# Editing a minibinder against the helical face of a hemin receptor

The surface covered by this binder lay mostly along the helices of a hemin receptor from Alphaproteobacteria. It combined a stretch near the target's N-terminus with a helical segment farther along the chain, and it presented aliphatic and aromatic side chains among polar and charged ones.

Target sequence: MTPDQIALVKSTFVYAIPISDAVATDFYDRLFAQCPHLRAMFAKDMAAQRQKLMLTLTAIVTDLDNLDRLVPMVTELARRHVGYGVRDEHYAPVATALIETLRQALGARFTPAVEAAWGAAYGVLSNAMIQAVRMAA

The starting design, a 72-residue minibinder: MAFRLKEDVSPETAQRILRALRRLFLAFAEDDEEEARRLLEELAELGLEVDPEKIRAEVERNREAVRRGRYQ

Predicted structure:
Amino acid sequence: MTPDQIALVKSTFVYAIPISDAVATDFYDRLFAQCPHLRAMFAKDMAAQRQKLMLTLTAIVTDLDNLDRLVPMVTELARRHVGYGVRDEHYAPVATALIETLRQALGARFTPAVEAAWGAAYGVLSNAMIQAVRMAA
Amino acid sequence: MAFRLKEDVSPETAQRILRALRRLFLAFAEDDEEEARRLLEELAELGLEVDPEKIRAEVERNREAVRRGRYQ
């Protein structure tokens, strides 16, 4: 990711914060429509799960330019997702759900440059999660 | 809604908002009232209004996650 892309992710995510519950609701609705079987992996308390998603995204976005803090956080996240049964093939449906949720939430602010920046951010996150699982023997 | 953003933000302001907000979550999880008050004032100056009762309830529901390393 470039510094400009990191700045775009941070500045646009701030606009999602006031509507966090709607953003998280839309995300899980899209994800479960695409992958209904994933519902069982996340589905005990969806209100708590939506809050956890937004807390996690805030932390990740805050540290996109701070690898010393980002890598341990992503490693822990990856290990928990393996425990839930998440596999490498699930990262693409998650990316689709995330990008479309942000497109709807950000409206005119979701320019092609902003979309590319979020795509790059998710690419970094998902690759780091996949690598963390492969190295954690 | 727990948050209201008053105006457009620069990239520098956005980073400051995100850092302050993450610190606010931790302050509530640690019951550090003085730090929470300071961060609420900082966030208000940056243009993000926060409903502290709603955020406190949200953090309480997720306290273990906040304390154990979501922020390391």
């Amino acid at each position: 990711m470039t510094p400009d892309q990191i700045a775009l992710v941070k500045s646009t995510f701030v606009y999602a914060i006031p509507i966090s519950d709607a953003v998280a609701t839309d995300f899980y609705d899209r994800l479960f429509a695409q992958c209904p079987h994933l519902r069982a992996m996340f589905a005990k308390d969806m209100a708590a799960q939506r809050q956890k998603l937004m807390l996690t995204l805030t932390a990740i976005v805050t540290d996109l330019d701070n690898l010393d803090r980002l890598v341990p956080m992503v490693t822990e996240l990856a290990r928990r997702h393996v425990g839930y049964g998440v596999r490498d093939e699930h990262y693409a449906p998650v990316a689709t759900a995330l990008i479309e949720t942000l497109r709807q939430a950000l409206g005119a602010r979701f320019t092609p440059a902003v979309e590319a920046a979020w795509g790059a951010a998710y690419g970094v996150l998902s690759n780091a999660m996949i690598q963390a699982v492969r190295m954690a023997a | 809604m727990a948050f209201r953003l008053k105006e457009d933000v620069s990239p520098e302001t956005a980073q400051r908002i995100l850092r302050a907000l993450r610190r606010l979550f931790l302050a509530f999880a640690e019951d550090d009232e003085e730090e929470a008050r300071r961060l609420l004032e900082e966030l208000a100056e940056l243009g993000l209004e926060v409903d502290p009762e709603k955020i406190r309830a949200e953090v309480e529901r997720n306290r273990e996650a906040v304390r154990r390393g979501r922020y390391q």

All structures and effects described here came from computation, and none was measured in an experiment. A script chose the edits and applied them to the best design so far, called the template.

## The strand and helix facing target Val14

The first candidate, p.Leu5Met, ranked about level with the template. Leu5, in the binder's first strand, had rested against target Val14 and Tyr15. Methionine is also hydrophobic, but the calculation could not place this candidate reliably, so its contacts remained uncertain. Leucine stayed.

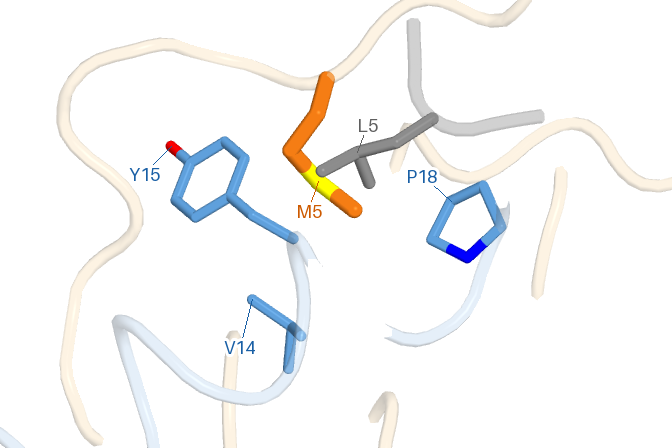
The p.Leu5Met edit, with the old side chain in gray, the new one in orange, and target Val14, Tyr15 and Pro18 in blue. In every panel, a dashed line is a polar contact in that particular model; the description keeps to bonds found in a majority of the models.

Next door, p.Arg4Met left predicted affinity essentially unchanged and was not kept. Neither arginine nor methionine held a lasting contact with the target. Elsewhere, binder Pro11 met target Ala7 and binder Arg70 formed a salt bridge with target Glu76, without evident benefit.

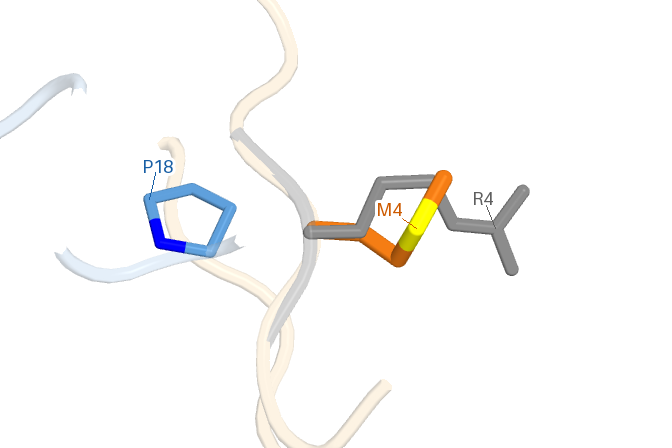
The p.Arg4Met edit, shown with target Pro18.

In the binder's first helix, p.Ala14Glu came out behind in the prediction. Ala14 had sat against target Ser11, whereas the glutamate candidate had no dependable pose. A long, charged side chain may have been hard to accommodate there, and the template kept alanine.

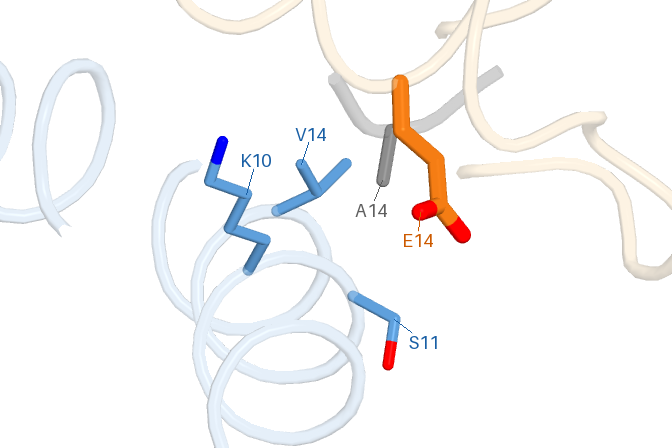
The p.Ala14Glu edit, with target Lys10, Ser11 and Val14.

## Around target Gln51 and Leu55

With p.Glu58Met, in the third helix, predicted affinity rose sharply. Glu58 had touched target Gln51, and methionine preserved that contact while also reaching target Leu55. A flexible, nonpolar side chain probably covered the leucine better than a carboxylate, which is costly to remove from water. This candidate became the template.

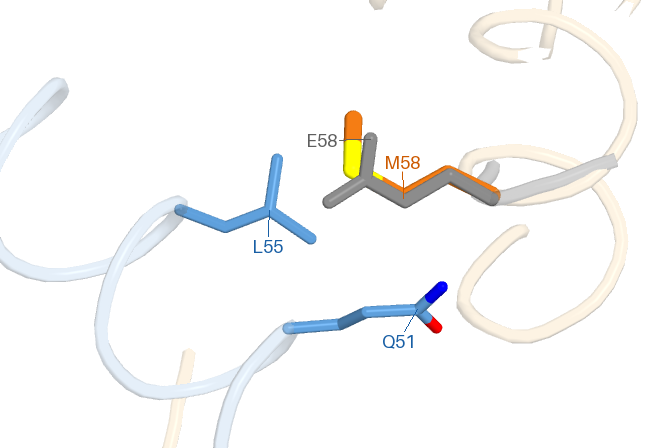
The p.Glu58Met edit beside target Gln51 and Leu55.

The pair p.Asp8Phe/p.Arg61Asp ranked worse and was discarded. In the binder loop after the first strand, Asp8 had formed a salt bridge with target Arg109, while phenylalanine only grazed target Tyr15. On the third helix, Arg61 had lain against target Ala48 and Gln51, while the shorter aspartate scarcely reached Gln51. Other contacts came and went around the target's N-terminal stretch. Both edited positions gave up interactions, so neither could be assigned the decline alone.

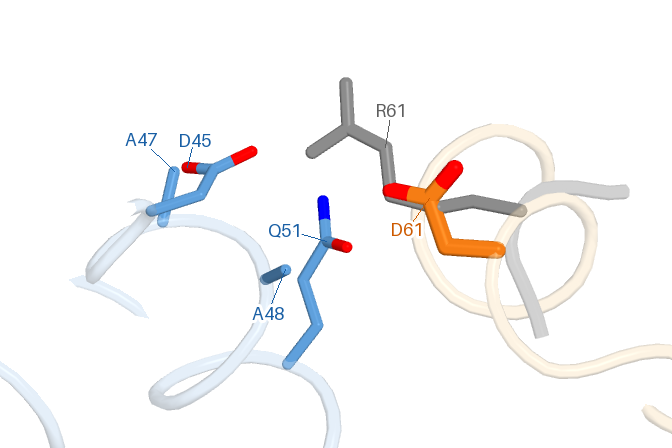
The p.Arg61Asp edit, with target Asp45, Ala47, Ala48 and Gln51.

Near the binder's C-terminus, p.Tyr71Phe made no clear difference to the ranking. Tyr71 had leaned on target Leu55, Thr56 and Ala59, but phenylalanine found no stable partner. A salt bridge also appeared between binder Arg61 and target Asp45. Either the tyrosine contacts mattered little or the changes offset each other, and Tyr71 remained.

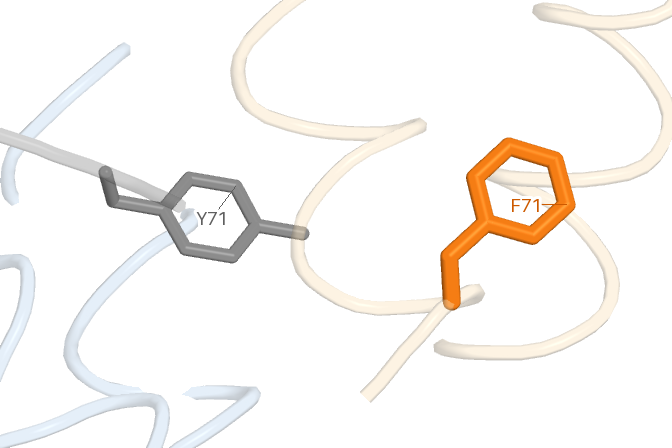
The p.Tyr71Phe edit, with the old binder laid onto the new pose and no target residue near enough to draw.

The calculation was indifferent to p.Phe25Ile, in the first helix. Both side chains packed against target Leu55, although binder Val9 lost its packing with target Tyr15. An aromatic ring was apparently dispensable at position 25 when another hydrophobic group took its place. The template retained phenylalanine.

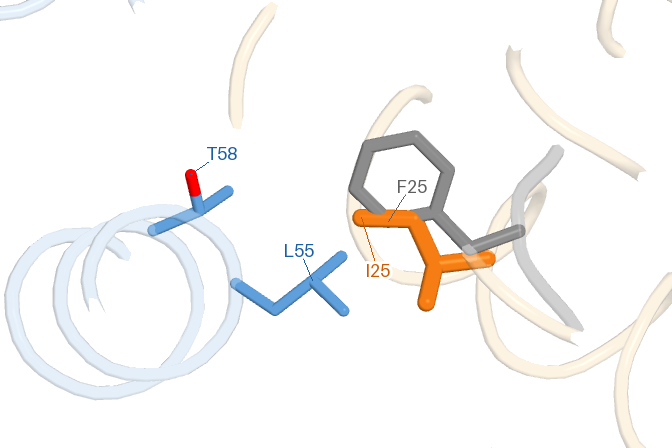
The p.Phe25Ile edit, shown with target Leu55 and Thr58.

At the same position, p.Phe25His was strongly disfavored by the calculation and was dropped. Histidine still touched target Leu55, but binder Asn62 no longer did, and binder Met1 picked up target Pro18. Since isoleucine had been tolerated, polarity was the likelier problem: histidine's ring nitrogens need hydrogen-bond partners that a leucine side chain cannot supply.

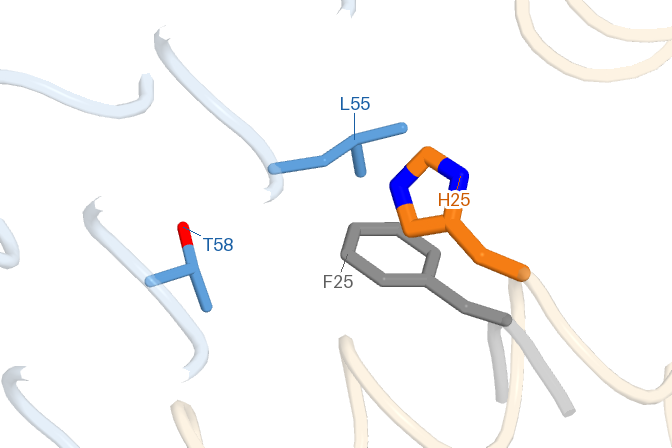
The p.Phe25His edit, shown with target Leu55 and Thr58.

## The binder's two ends

Predicted affinity increased with p.Phe3Tyr, in the first strand. Tyrosine lay against target Ile17 and Pro18, just as phenylalanine had, so the contacts did not explain the gain. The edit preserved an aromatic face suited to those nonpolar residues while adding a hydroxyl, and it was carried forward.

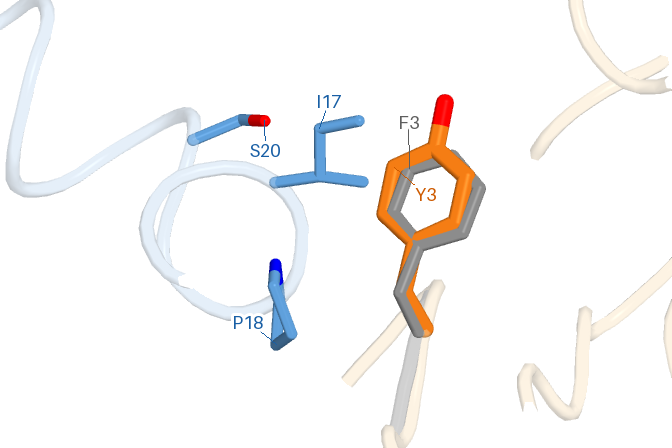
The p.Phe3Tyr edit, with target Ile17, Pro18 and Ser20.

At the opposite end of the chain, p.Gln72Thr came out even with the template and was set aside. Gln72 had touched target Tyr84, and threonine made no persistent contact. Terminal residues are often mobile, which may be why losing this interaction cost so little.

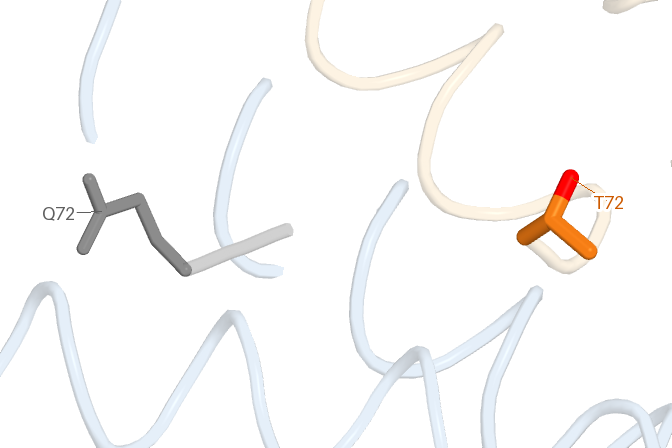
The p.Gln72Thr edit, with the old binder superimposed on the new pose and no target residue within drawing range.

The nearby edit p.Arg70His ranked neither better nor worse, leaving arginine in place. Arg70 had packed against target Glu76 and formed a salt bridge with it, but had also sat near the like charge of target Arg80. Histidine engaged neither consistently. Attraction and repulsion may have cancelled, or this tail may simply have contributed little.

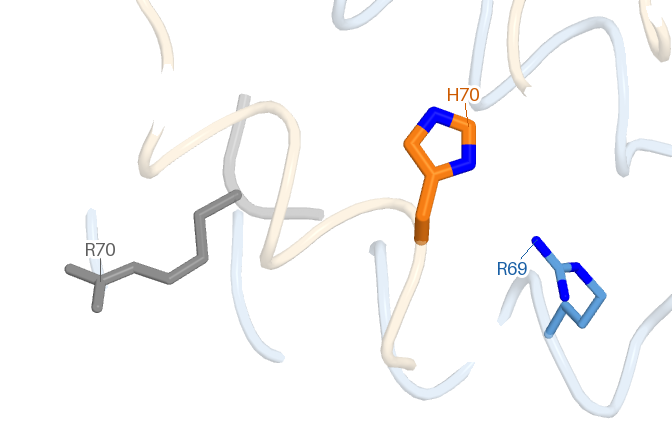
The p.Arg70His edit and target Arg69, with the old binder laid onto the new pose.

## The stretch from target Ala48 to Asp63

The candidate p.Arg22His/p.Asn62Gln came out ahead in the prediction. In the first helix, Arg22 had paired with target Asp63 while lying close to the positive target Arg69. Histidine gave up both the attraction and the repulsion, and settled against target Ala59.

In the third helix, Asn62 had hydrogen-bonded to target Gln51 and touched Leu55. Glutamine, longer by a methylene, kept those interactions, reached target Lys52 and added a hydrogen bond to the backbone of target Ala48. Binder Arg61 also met target Ala47, and binder Leu18 exchanged packing on target Thr62 for a backbone hydrogen bond. Longer reach and reduced repulsion were both plausible explanations, but neither edit was tested alone. Both entered the template.

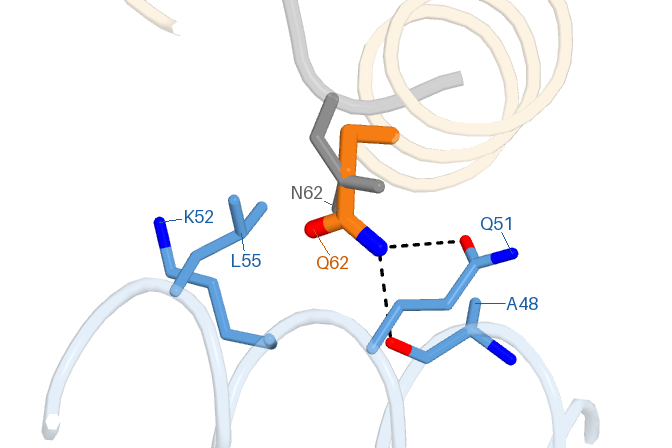
The p.Asn62Gln edit among target Ala48, Gln51, Lys52 and Leu55.

## The loop beside target Tyr15

The calculation favored p.Asp8Pro, which joined the template. Proline surrendered the aspartate's salt bridge to target Arg109 and only brushed Tyr15. However, binder Glu7 took over that bridge and packed against Tyr15, while binder Leu5 gained target Pro18. Proline restricts the backbone and may have held the loop in a shape that presented its neighbors well, something the earlier phenylalanine would not be expected to do.

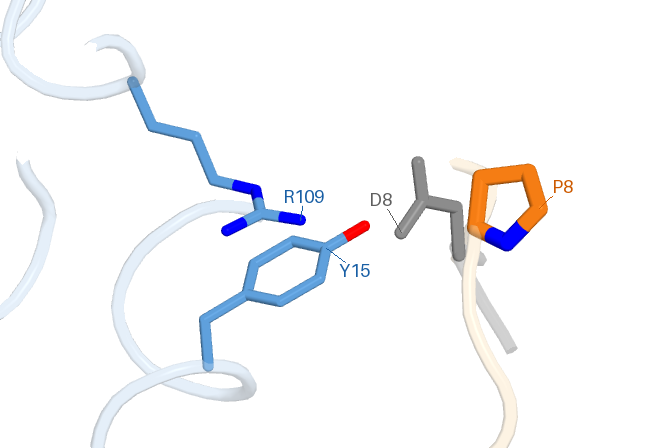
The p.Asp8Pro edit, with target Tyr15 and Arg109.

One residue along, p.Val9Pro made predicted affinity fall steeply. Proline still contacted target Val14 and Tyr15, but valine's backbone hydrogen bond to Tyr15 disappeared, as did binder Glu7's interactions with Tyr15 and Arg109. Proline has no amide hydrogen to donate, and consecutive prolines may also have distorted the loop. Val9 stayed.

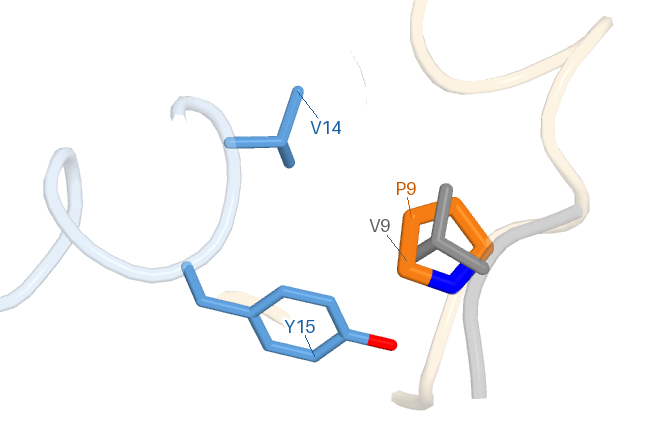
The p.Val9Pro edit beside target Val14 and Tyr15.

## The first helix against target Lys10 to Val14

The combination p.Leu18Phe/p.Arg61Lys ranked far worse and was not adopted. Binder Leu18 had nestled among target Lys10, Phe13 and Val14. Phenylalanine extended that packing to target Ile17, Thr58, Val61 and Thr62, but lacked the backbone hydrogen bond to Thr62. Meanwhile, binder Val9, His22 and Phe25 lost packing against target Tyr15, Ala59 and Thr58, respectively, despite new contacts at binder Pro11 and Ala14.

At position 61, lysine preserved the packing on target Ala47, Ala48 and Gln51 but lost the salt bridge to Asp45. The bulky ring may have wedged the surfaces apart, the missing bridge may have mattered, or both.

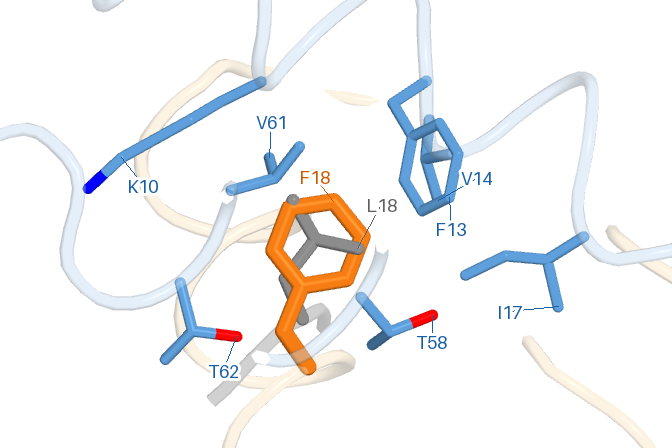
The p.Leu18Phe edit, with target Lys10, Phe13, Val14, Ile17, Thr58, Val61 and Thr62.

With p.Pro11Gln, at the start of the first helix, predicted affinity held steady. Proline had only skimmed target Ser11, and glutamine made similarly faint contact with target Ala7, Leu8 and Ser11. The position seemed peripheral, and the edit was not retained.

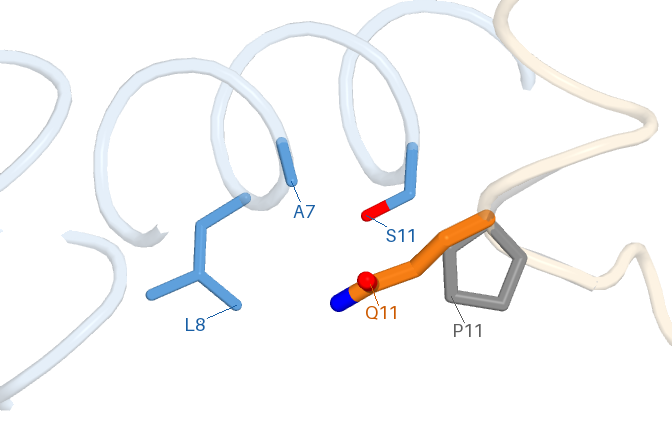
The p.Pro11Gln edit near target Ala7, Leu8 and Ser11.

A helical turn away, p.Ala14Ile came out far behind the template and was rejected. Alanine had fitted against target Ser11 and Val14. Isoleucine also reached Lys10, but the binder shifted on the target. Binder Gln15 gained a hydrogen bond to the backbone of target Thr62, while Leu5 lost target Pro18, and Val9 lost both target Val14 and its backbone bond to Tyr15. Together with the glutamate result, this suggested that position 14 had room only for a small side chain.

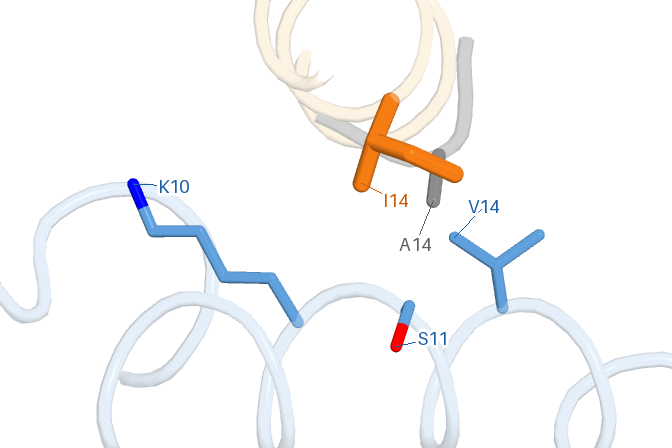
The p.Ala14Ile edit, with target Lys10, Ser11 and Val14.

For p.Glu7Leu/p.Leu18Glu, predicted affinity decreased greatly, and the template stood. No trustworthy pose emerged, so only the old contacts offered clues. Leucine could not reproduce Glu7's salt bridge with target Arg109, and glutamate put a charge where Leu18 had met the nonpolar target Phe13 and Val14. Either change could have been costly.

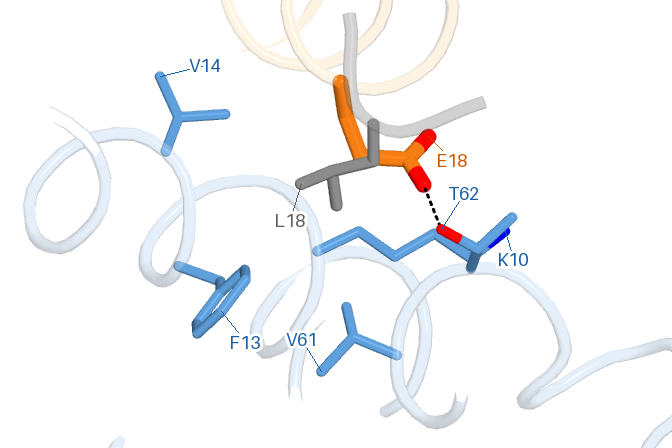
The p.Leu18Glu edit, with target Lys10, Phe13, Val14, Val61 and Thr62.

## The interface as a whole

The best design carried p.Phe3Tyr/p.Asp8Pro/p.Arg22His/p.Glu58Met/p.Asn62Gln. It ranked far better than the start, and its interface was predicted with confidence.

Final sequence: MAYRLKEPVSPETAQRILRALHRLFLAFAEDDEEEARRLLEELAELGLEVDPEKIRAMVERQREAVRRGRYQ

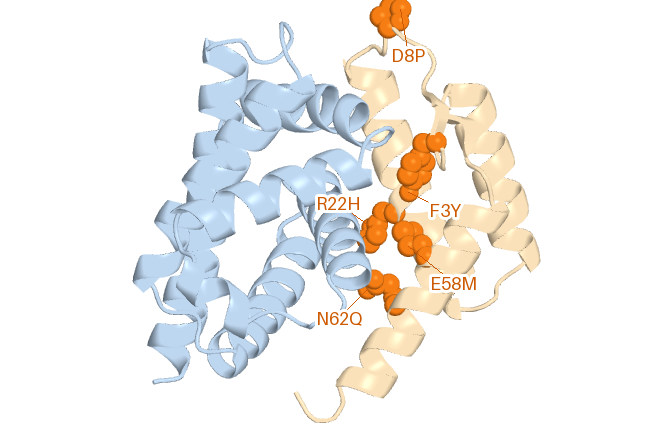
The final complex, with the target in pale blue, the binder in pale orange, and side chains that differ from the start as orange spheres.

The predictions favored nonpolar cover for target Leu55, supplied by methionine at binder position 58 and phenylalanine or isoleucine at 25. Nearby, binder Gln62 provided hydrogen bonds and Arg61 paired with target Asp45. Gln62 was favored only in company with His22, however, and Arg61 was never changed alone.

Along the target's N-terminal stretch, the preferred binder had tyrosine at 3, a small alanine at 14 and a medium-sized, hydrophobic leucine at 18. Its loop combined proline at 8 with an acidic Glu7 facing target Arg109, and its Val9 backbone hydrogen-bonded to target Tyr15. The edits tried at binder positions 4, 5, 11 and 70 to 72 made little difference.

The calculations argued against polar histidine at 25, larger side chains at 14 and proline at 9. On the less direct evidence of paired edits, they also discouraged extra bulk or charge at 18 and the replacement of Glu7 or Arg61. Additional contacts at an edited position were no guarantee of higher predicted affinity, particularly when neighboring packing and backbone hydrogen bonds were lost.